Designing a minibinder against a ketosteroid isomerase-related protein

Our target is a ketosteroid isomerase-related protein from Bacteroidota, or possibly one domain of it.

Its sequence is: MSTPSQLLQDYLRFVSEGKAQQAFELFAEDGAIELPYLNSIGAPHRWAGKETLQAFFKGFPASFPNFHFKDIVIHIETDTQAFGEYHAEATRNGQPYQQHYMGRLVAENGKIKLLREALDMSQVINTAPKAK

The site includes a helical face from Glu51 to Ser63, the strand residues Trp47 and Arg92, a loop at Gly42 to Pro44, and the chain's end from Ile125 onward.

We begin with this 93-residue binder: SNEAAKKAIKILKQIEKGEGIDDPEKMEELKKLMEKAIEEDKLAVYRLYREAKKALKKLDKNDPKYKKRRKRLIKVAEEVMGDDLILINSLKL

Folding the sequences together gives this model.
């Protein structure tokens, strides 16, 4: 059974390798991704349940071309949670995207029950969709 | 004071009430207002997303025109914000 830190490392690796389906499959049936600070600008900030998560992961590679995580450090692990810091590089809406995360992963029965991430909102705002 | 955003939201609220979505000129006006709103303030895209999602949820699923009306509103959203597939896919849920 994967530990919380193994689940986090696998998630970060699959996303970085463009393996969106394998990243999606790490989640429990009722699992969720949350980025709560996206709510402050009215953006979508929570994807919960398999149907919603699948839609998120289907859209992710095209929304963030060449997205990969780097500088990964897991600081804290308990029996059920992992807490780490990690960076990412990508292109978003035709612009360089340099992101810094703090992530808390909750594991349940060897699956991701919750991945909750804080992120650099200036990067989100600066690369928001442009008018066509 | 993003006046284009306010006008676009007014049209979206009319669509929630079943008005305007069958009028091609009204839908083209909505698209142009959304584009102008985002040009004035790119964060307006998120306000418009939230209002478009509300309008989609309020469409009468029992109406024979439901699928056509849903497709029409989604097409406007895709033309305005479609480069963000996470946003568009979230809208379609």
């Amino acid at each position: 059974m994967s530990t919380p830190s193994q689940l986090l490392q696998d998630y970060l690796r699959f996303v970085s390798e463009g393996k969106a389906q394998q990243a999606f499959e790490l989640f429990a049936e009722d699992g969720a991704i949350e980025l709560p600070y996206l709510n402050s600008i009215g953006a979508p900030h929570r994807w919960a349940g398999k149907e919603t998560l699948q839609a998120f992961f289907k859209g992710f590679p095209a929304s963030f071309p060449n997205f990969h995580f780097k500088d990964i450090v897991i600081h804290i692990e308990t029996d059920t949670q992992a807490f780490g810091e990690y960076h990412a590089e990508a292109t978003r809406n035709g612009q360089p995207y340099q992101q810094h995360y703090m992530g808390r992963l909750v594991a349940e029965n060897g699956k991701i029950k919750l991945l909750r991430e804080a992120l650099d909102m200036s990067q989100v705002i600066n690369t928001a969709p442009k008018a066509k | 004071s993003n006046e284009a955003a306010k006008k676009a939201i007014k049209i979206l609220k009319q669509i929630e009430k079943g008005e305007g979505i069958d009028d091609p000129e009204k839908m083209e006006e909505l698209k142009k207002l959304m584009e102008k709103a985002i040009e004035e303030d790119k964060l307006a895209v998120y306000r418009l997303y939230r209002e478009a999602k509300k309008a989609l949820k309020k469409l009468d699923k029992n109406d024979p025109k439901y699928k056509k009306r849903r497709k029409r509103l989604i097409k406007v959203a895709e033309e305005v914000m479609g480069d963000d597939l996470i946003l568009i896919n979230s809208l379609k849920l």

The structures and binding effects that follow may be plausible, but all are computed and none is measured. Each variant is compared with the parent, the best design so far.

1. We start with threonine in place of Ile38, which is predicted to impair binding severely. In the binder's second helix, isoleucine rests against the target's Lys130 and Ala131. Threonine yields no reliable model of the complex, perhaps because it offers less nonpolar surface.

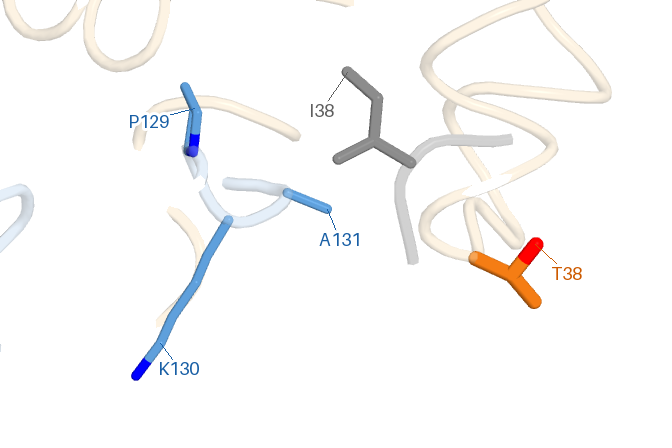
Threonine (orange) in place of Ile38 (gray), overlaid on the parent's pose beside target Pro129, Lys130 and Ala131 (blue). In every panel, a dashed line is a polar contact in that particular model; the text goes by what most predictions agree on, which may be fewer bonds.

2. With isoleucine in place of Leu85, in the fifth helix, predicted binding is essentially unchanged. Leucine's backbone hydrogen-bonds to target Ser63, while isoleucine only grazes Gly59, Ala62 and Ser63. We keep leucine.

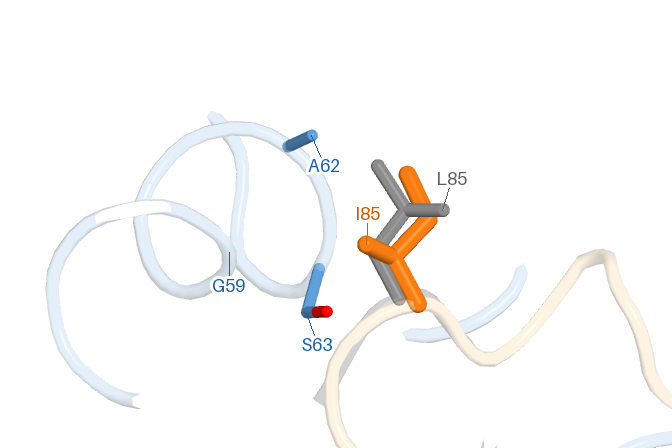
Isoleucine in place of Leu85, with target Gly59, Ala62 and Ser63.

3. Histidine in place of Asn89 ranks worse. The asparagine, also in the fifth helix, only brushes target Ala55 and Gly59, and histidine leaves the binder's placement uncertain. Such light contacts do not explain the loss.

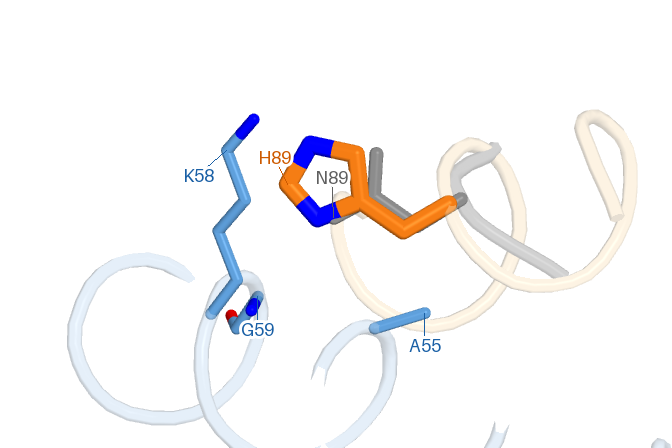
Histidine in place of Asn89, with target Ala55, Lys58 and Gly59.

4. Serine in place of Lys42, in the third helix, is predicted to improve binding. Lysine hydrogen-bonds to the target backbone at Ile125 and Asn126, whereas serine just skims Ala128 and Pro129. Elsewhere, though, binder Asn89 gains a hydrogen bond to the backbone of target Ala55, so the shorter side chain may let the whole binder settle differently. This becomes the parent.

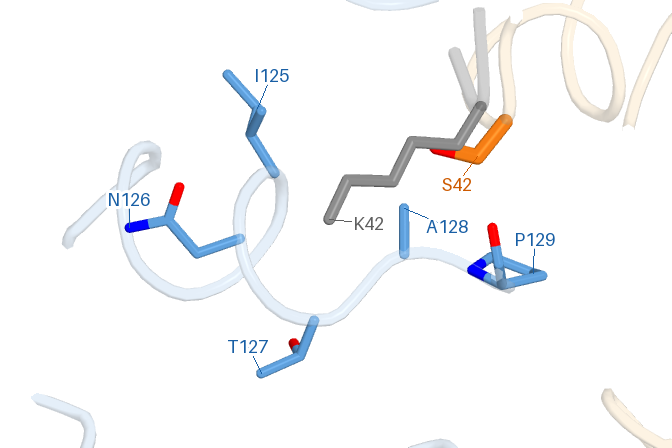
Serine in place of Lys42, with target Ile125 through Pro129.

5. Valine in place of Ser42 is predicted to bind worse, although it sits more fully against target Ala128. More contact need not help: a branched side chain may fit awkwardly here. Serine stays.

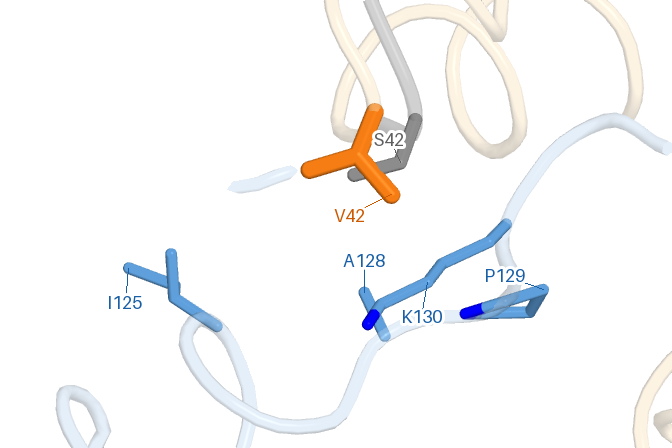
Valine in place of Ser42, with target Ile125, Ala128, Pro129 and Lys130.

6. Now we combine tryptophan in place of Tyr49, phenylalanine in place of Asn89 and isoleucine in place of Leu93, and predicted binding is about level. Tryptophan keeps the contact with target Pro44, and the terminal isoleucine keeps Glu51, Thr52 and Ala55. Phenylalanine trades the hydrogen bond to Ala55 for packing along Ala55, Lys58 and Gly59, so size alone is unlikely to explain histidine's result. None is retained.

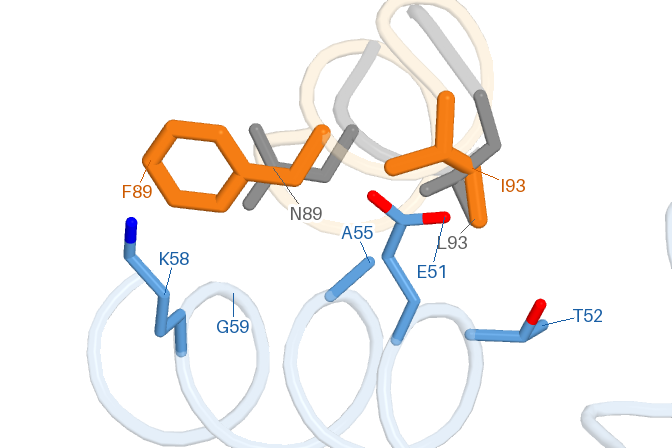
Isoleucine in place of Leu93 and phenylalanine in place of Asn89, with target Glu51, Thr52, Ala55, Lys58 and Gly59.

7. With isoleucine in place of Tyr46, predicted affinity decreases sharply. This third-helix tyrosine lies against target Ile41, Gly42 and Ala43 and hydrogen-bonds to Arg92. Isoleucine has neither a flat ring nor a hydroxyl, and no dependable binding arrangement emerges.

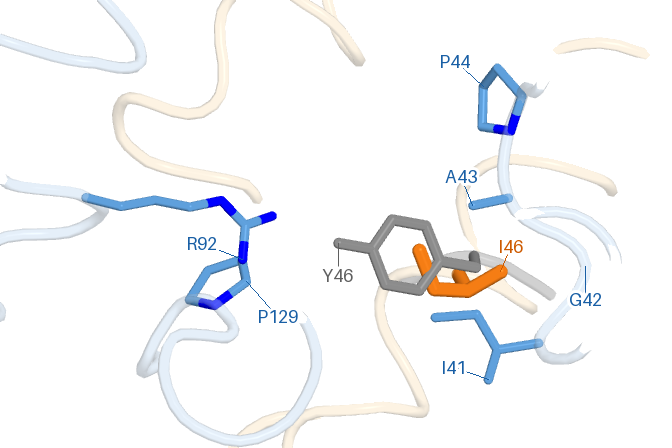
Isoleucine in place of Tyr46, with target Ile41 through Pro44 and Arg92.

8. Phenylalanine in place of Tyr46 ranks worse, though less dramatically. The ring still covers target Ile41, Gly42 and Ala43, but the bond to Arg92 is gone. We can infer that the ring holds the binder in position and the hydroxyl adds to it.

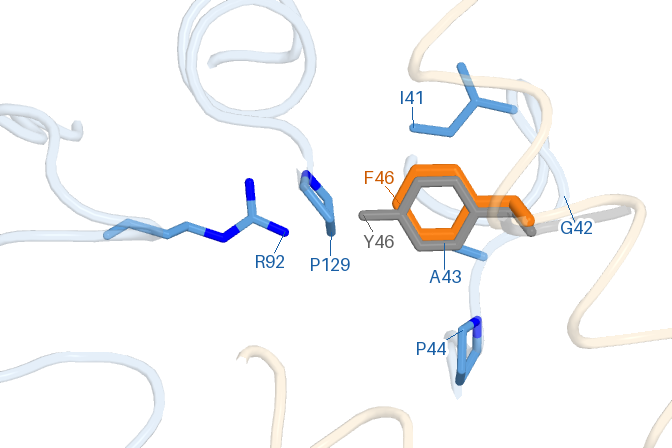
Phenylalanine in place of Tyr46, with target Ile41 through Pro44 and Arg92.

9. Alanine in place of Leu87 is predicted to impair binding. Leucine reaches from the fifth helix to target Pro44, and alanine makes no lasting contact. Binder Asn89 also loses its bond to target Ala55, suggesting that leucine helps seat this helix.

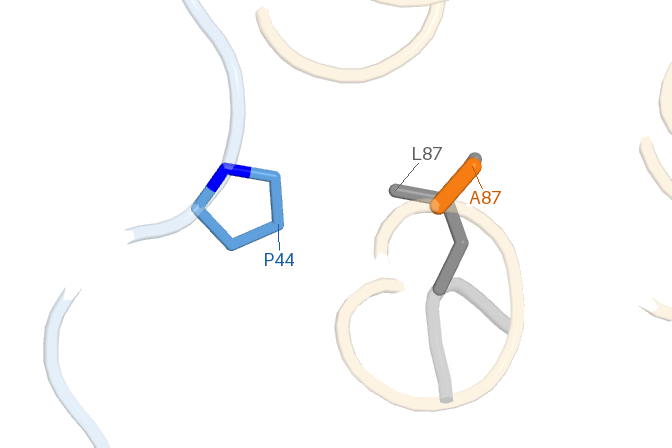
Alanine in place of Leu87, with target Pro44.

10. Arginine in place of Ile86 is predicted to bind far worse. The isoleucine nestles among target Trp47, Phe56, Gly59, Phe60, Ser63 and Phe64, with a backbone hydrogen bond to Ser63. Arginine gives no trustworthy complex, presumably because this aromatic pocket cannot accommodate a long, charged side chain.

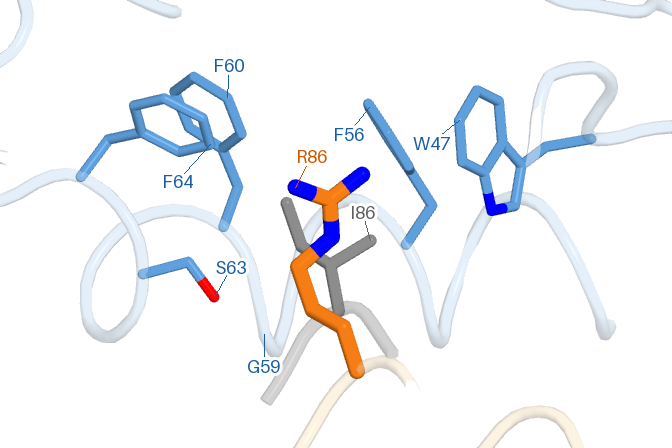
Arginine in place of Ile86, with target Trp47, Phe56, Phe60 and Phe64.

11. For alanine in place of Tyr46, predicted binding is greatly reduced. A methyl group can neither cover target Ile41 to Ala43 nor reach Arg92, and the placement is again uncertain. That supports our reading of the ring.

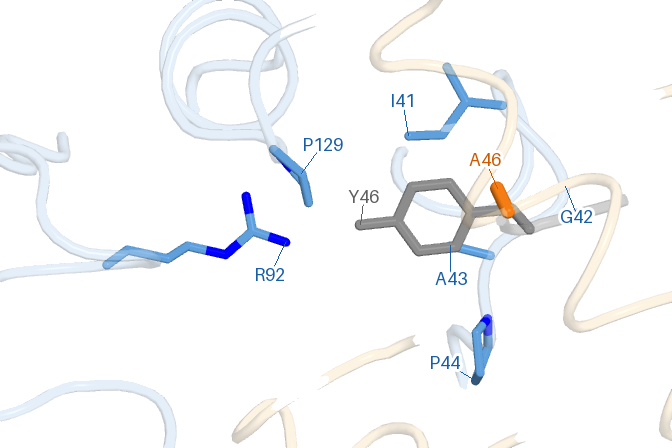
Alanine in place of Tyr46, with target Ile41 through Pro44 and Arg92.

12. Leucine in place of Ile86, together with alanine in place of Ser90, ranks worse. Leucine stays in the pocket but loses touch with target Trp47. Alanine keeps Pro44 but cannot make serine's hydrogen bond to that same tryptophan, and binder Leu85 slips off target Gly59. Either substitution could be responsible.

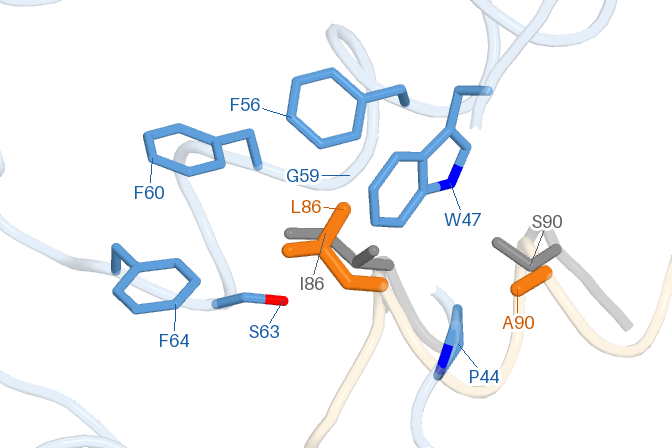
Leucine in place of Ile86 and alanine in place of Ser90, with target Pro44, Trp47, Phe56 and Phe60.

13. Next come proline in place of Ser42, lysine in place of Arg70 and asparagine in place of Leu93, and predicted binding hardly moves. Proline, like serine, skims target Ala128 and Pro129, and position 70, in the fourth helix, has no steady contact either way. Asparagine gives up leucine's packing and merely brushes target Thr52. Effects could be cancelling, and the parent stands.

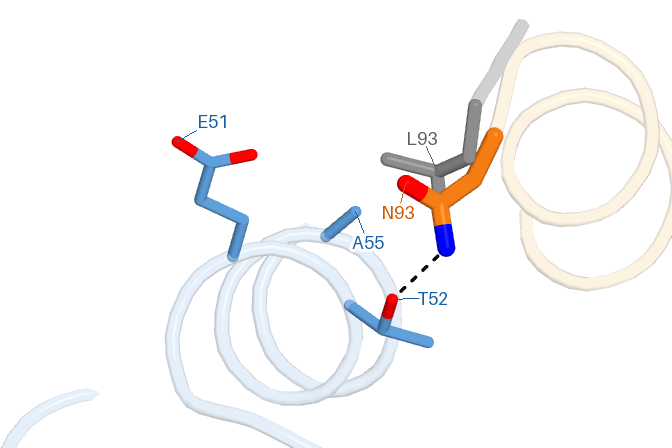
Asparagine in place of Leu93, with target Glu51, Thr52 and Ala55.

14. With lysine in place of Leu85 and glutamate in place of Leu93, predicted affinity increases. Lysine preserves the contacts with target Gly59, Ala62 and Ser63. Glutamate hydrogen-bonds to Thr52 but leaves Glu51 and Ala55, while binder Ser90 loses its bond to target Trp47. We cannot divide the credit, and both substitutions go forward.

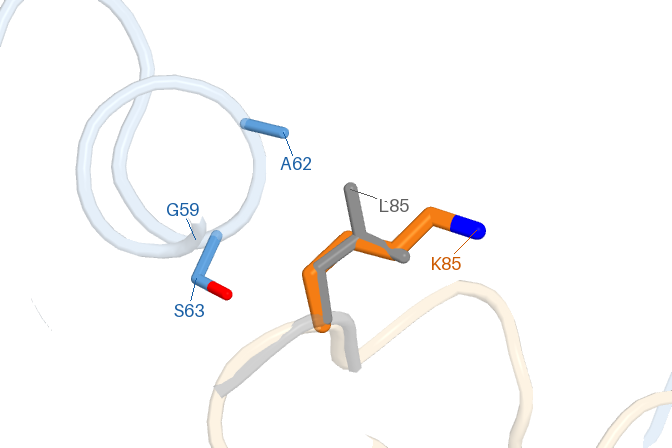
Lysine in place of Leu85, with target Gly59, Ala62 and Ser63.

15. Threonine in place of Ser90 ranks better. It keeps target Pro44 and restores the hydrogen bond to Trp47, its extra methyl perhaps steadying the hydroxyl. Binder Ser42, Ile86 and Asn89 gain packing on target Ala128, Gly59 and Ala55 respectively, although binder Tyr46 and Asp84 lose Pro129. This is our new parent.

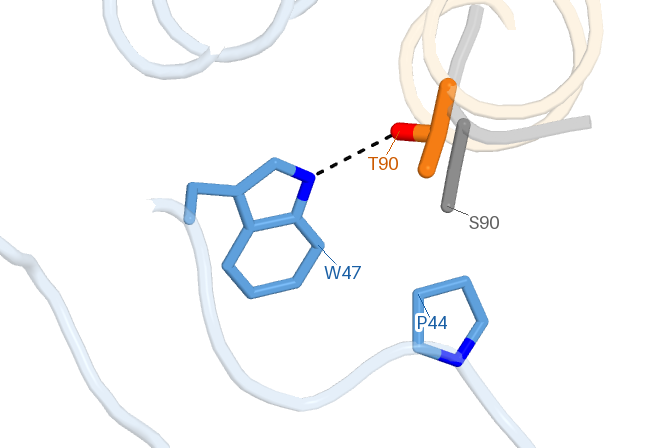
Threonine in place of Ser90, with target Pro44 and Trp47.

16. Phenylalanine in place of Leu48 leaves predicted binding much as it was. Neither side chain makes steady contact with the target from this spot in the third helix, and the parent is kept.

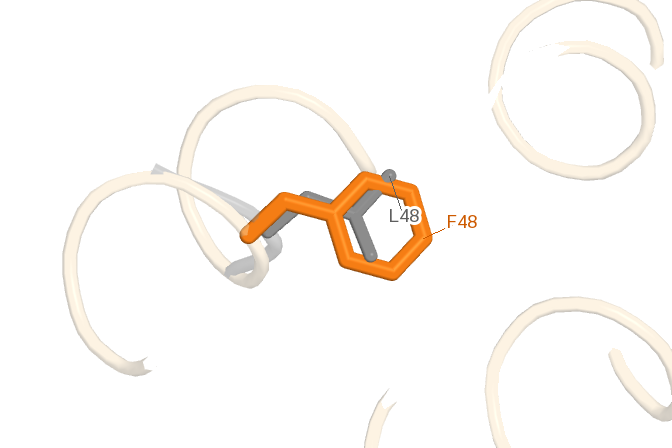
Phenylalanine in place of Leu48, with no target residue near enough to draw.

17. With lysine in place of Glu28, phenylalanine in place of Leu48 and leucine in place of Glu93, predicted binding is improved. Leucine exchanges the hydrogen bond to target Thr52 for nonpolar contact with Thr52 and Ala55. The other two make no steady target contact, and phenylalanine alone changed little, so leucine is a plausible source. An effect of charge at position 28, in the second helix, remains possible. All three are carried forward.

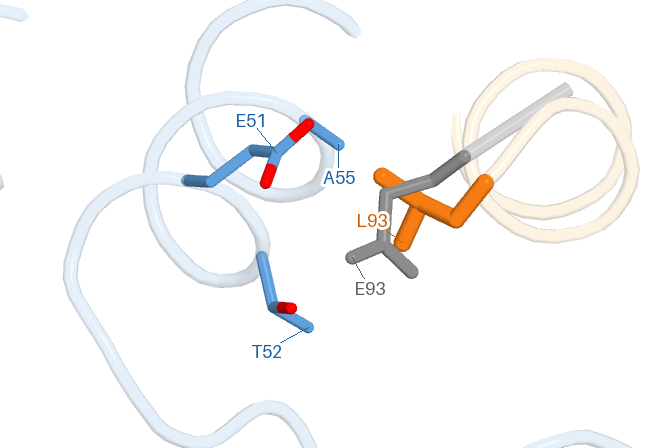
Leucine in place of Glu93, with target Glu51, Thr52 and Ala55.

18. Arginine in place of Leu87 ranks far worse. It still touches target Pro44, but binder Asp84 loses its salt bridge to target Arg92, and binder Leu93 loses Ala55. The added bulk and positive charge may unsettle this end of the binder.

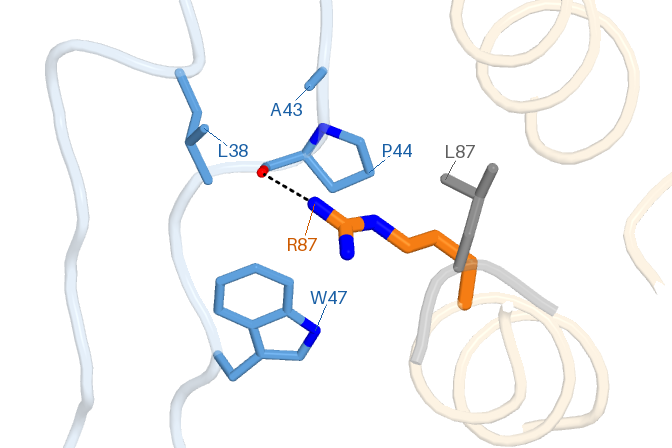
Arginine in place of Leu87, with target Leu38, Ala43, Pro44 and Trp47.

The best design overall is variant 17, which is predicted to bind far better than the start, with a confidently modelled interface. It carries the substitutions to Lys28, Ser42, Phe48, Lys85 and Thr90, and position 93 is leucine again.

Its sequence is: SNEAAKKAIKILKQIEKGEGIDDPEKMKELKKLMEKAIEEDSLAVYRFYREAKKALKKLDKNDPKYKKRRKRLIKVAEEVMGDDKILINTLKL

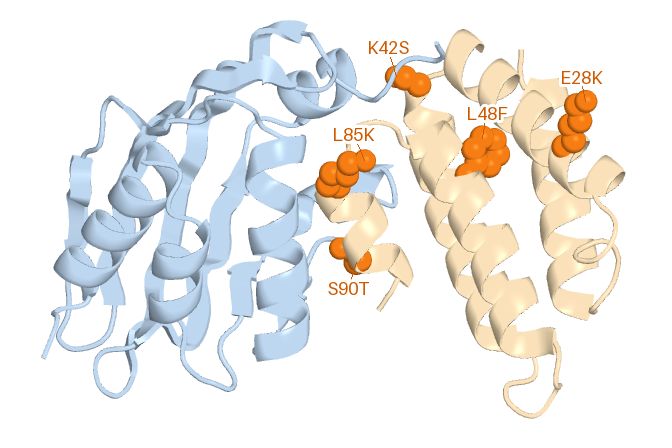
The final complex, with the target pale blue, the binder pale orange and side chains that differ from the start as orange spheres.

So what does this target want? The predictions favor isoleucine at binder position 86, filling the target's aromatic pocket, and tyrosine at 46, with its ring on the Ile41 to Ala43 stretch and its hydroxyl on Arg92. They also favor nonpolar side chains at 38, where isoleucine meets the target's tail, and at 87, where leucine meets Pro44. Around these, threonine at 90 bonds to target Trp47, and serine suits 42 better than lysine or valine. Binder Asp84 pairs with target Arg92, though it is never varied. Positions 85 and 93 appear more forgiving, with lysine and leucine in the best design.

The predictions argue against arginine at 86 or 87, alanine at 87, threonine at 38, histidine at 89, and above all the loss of the aromatic ring at 46.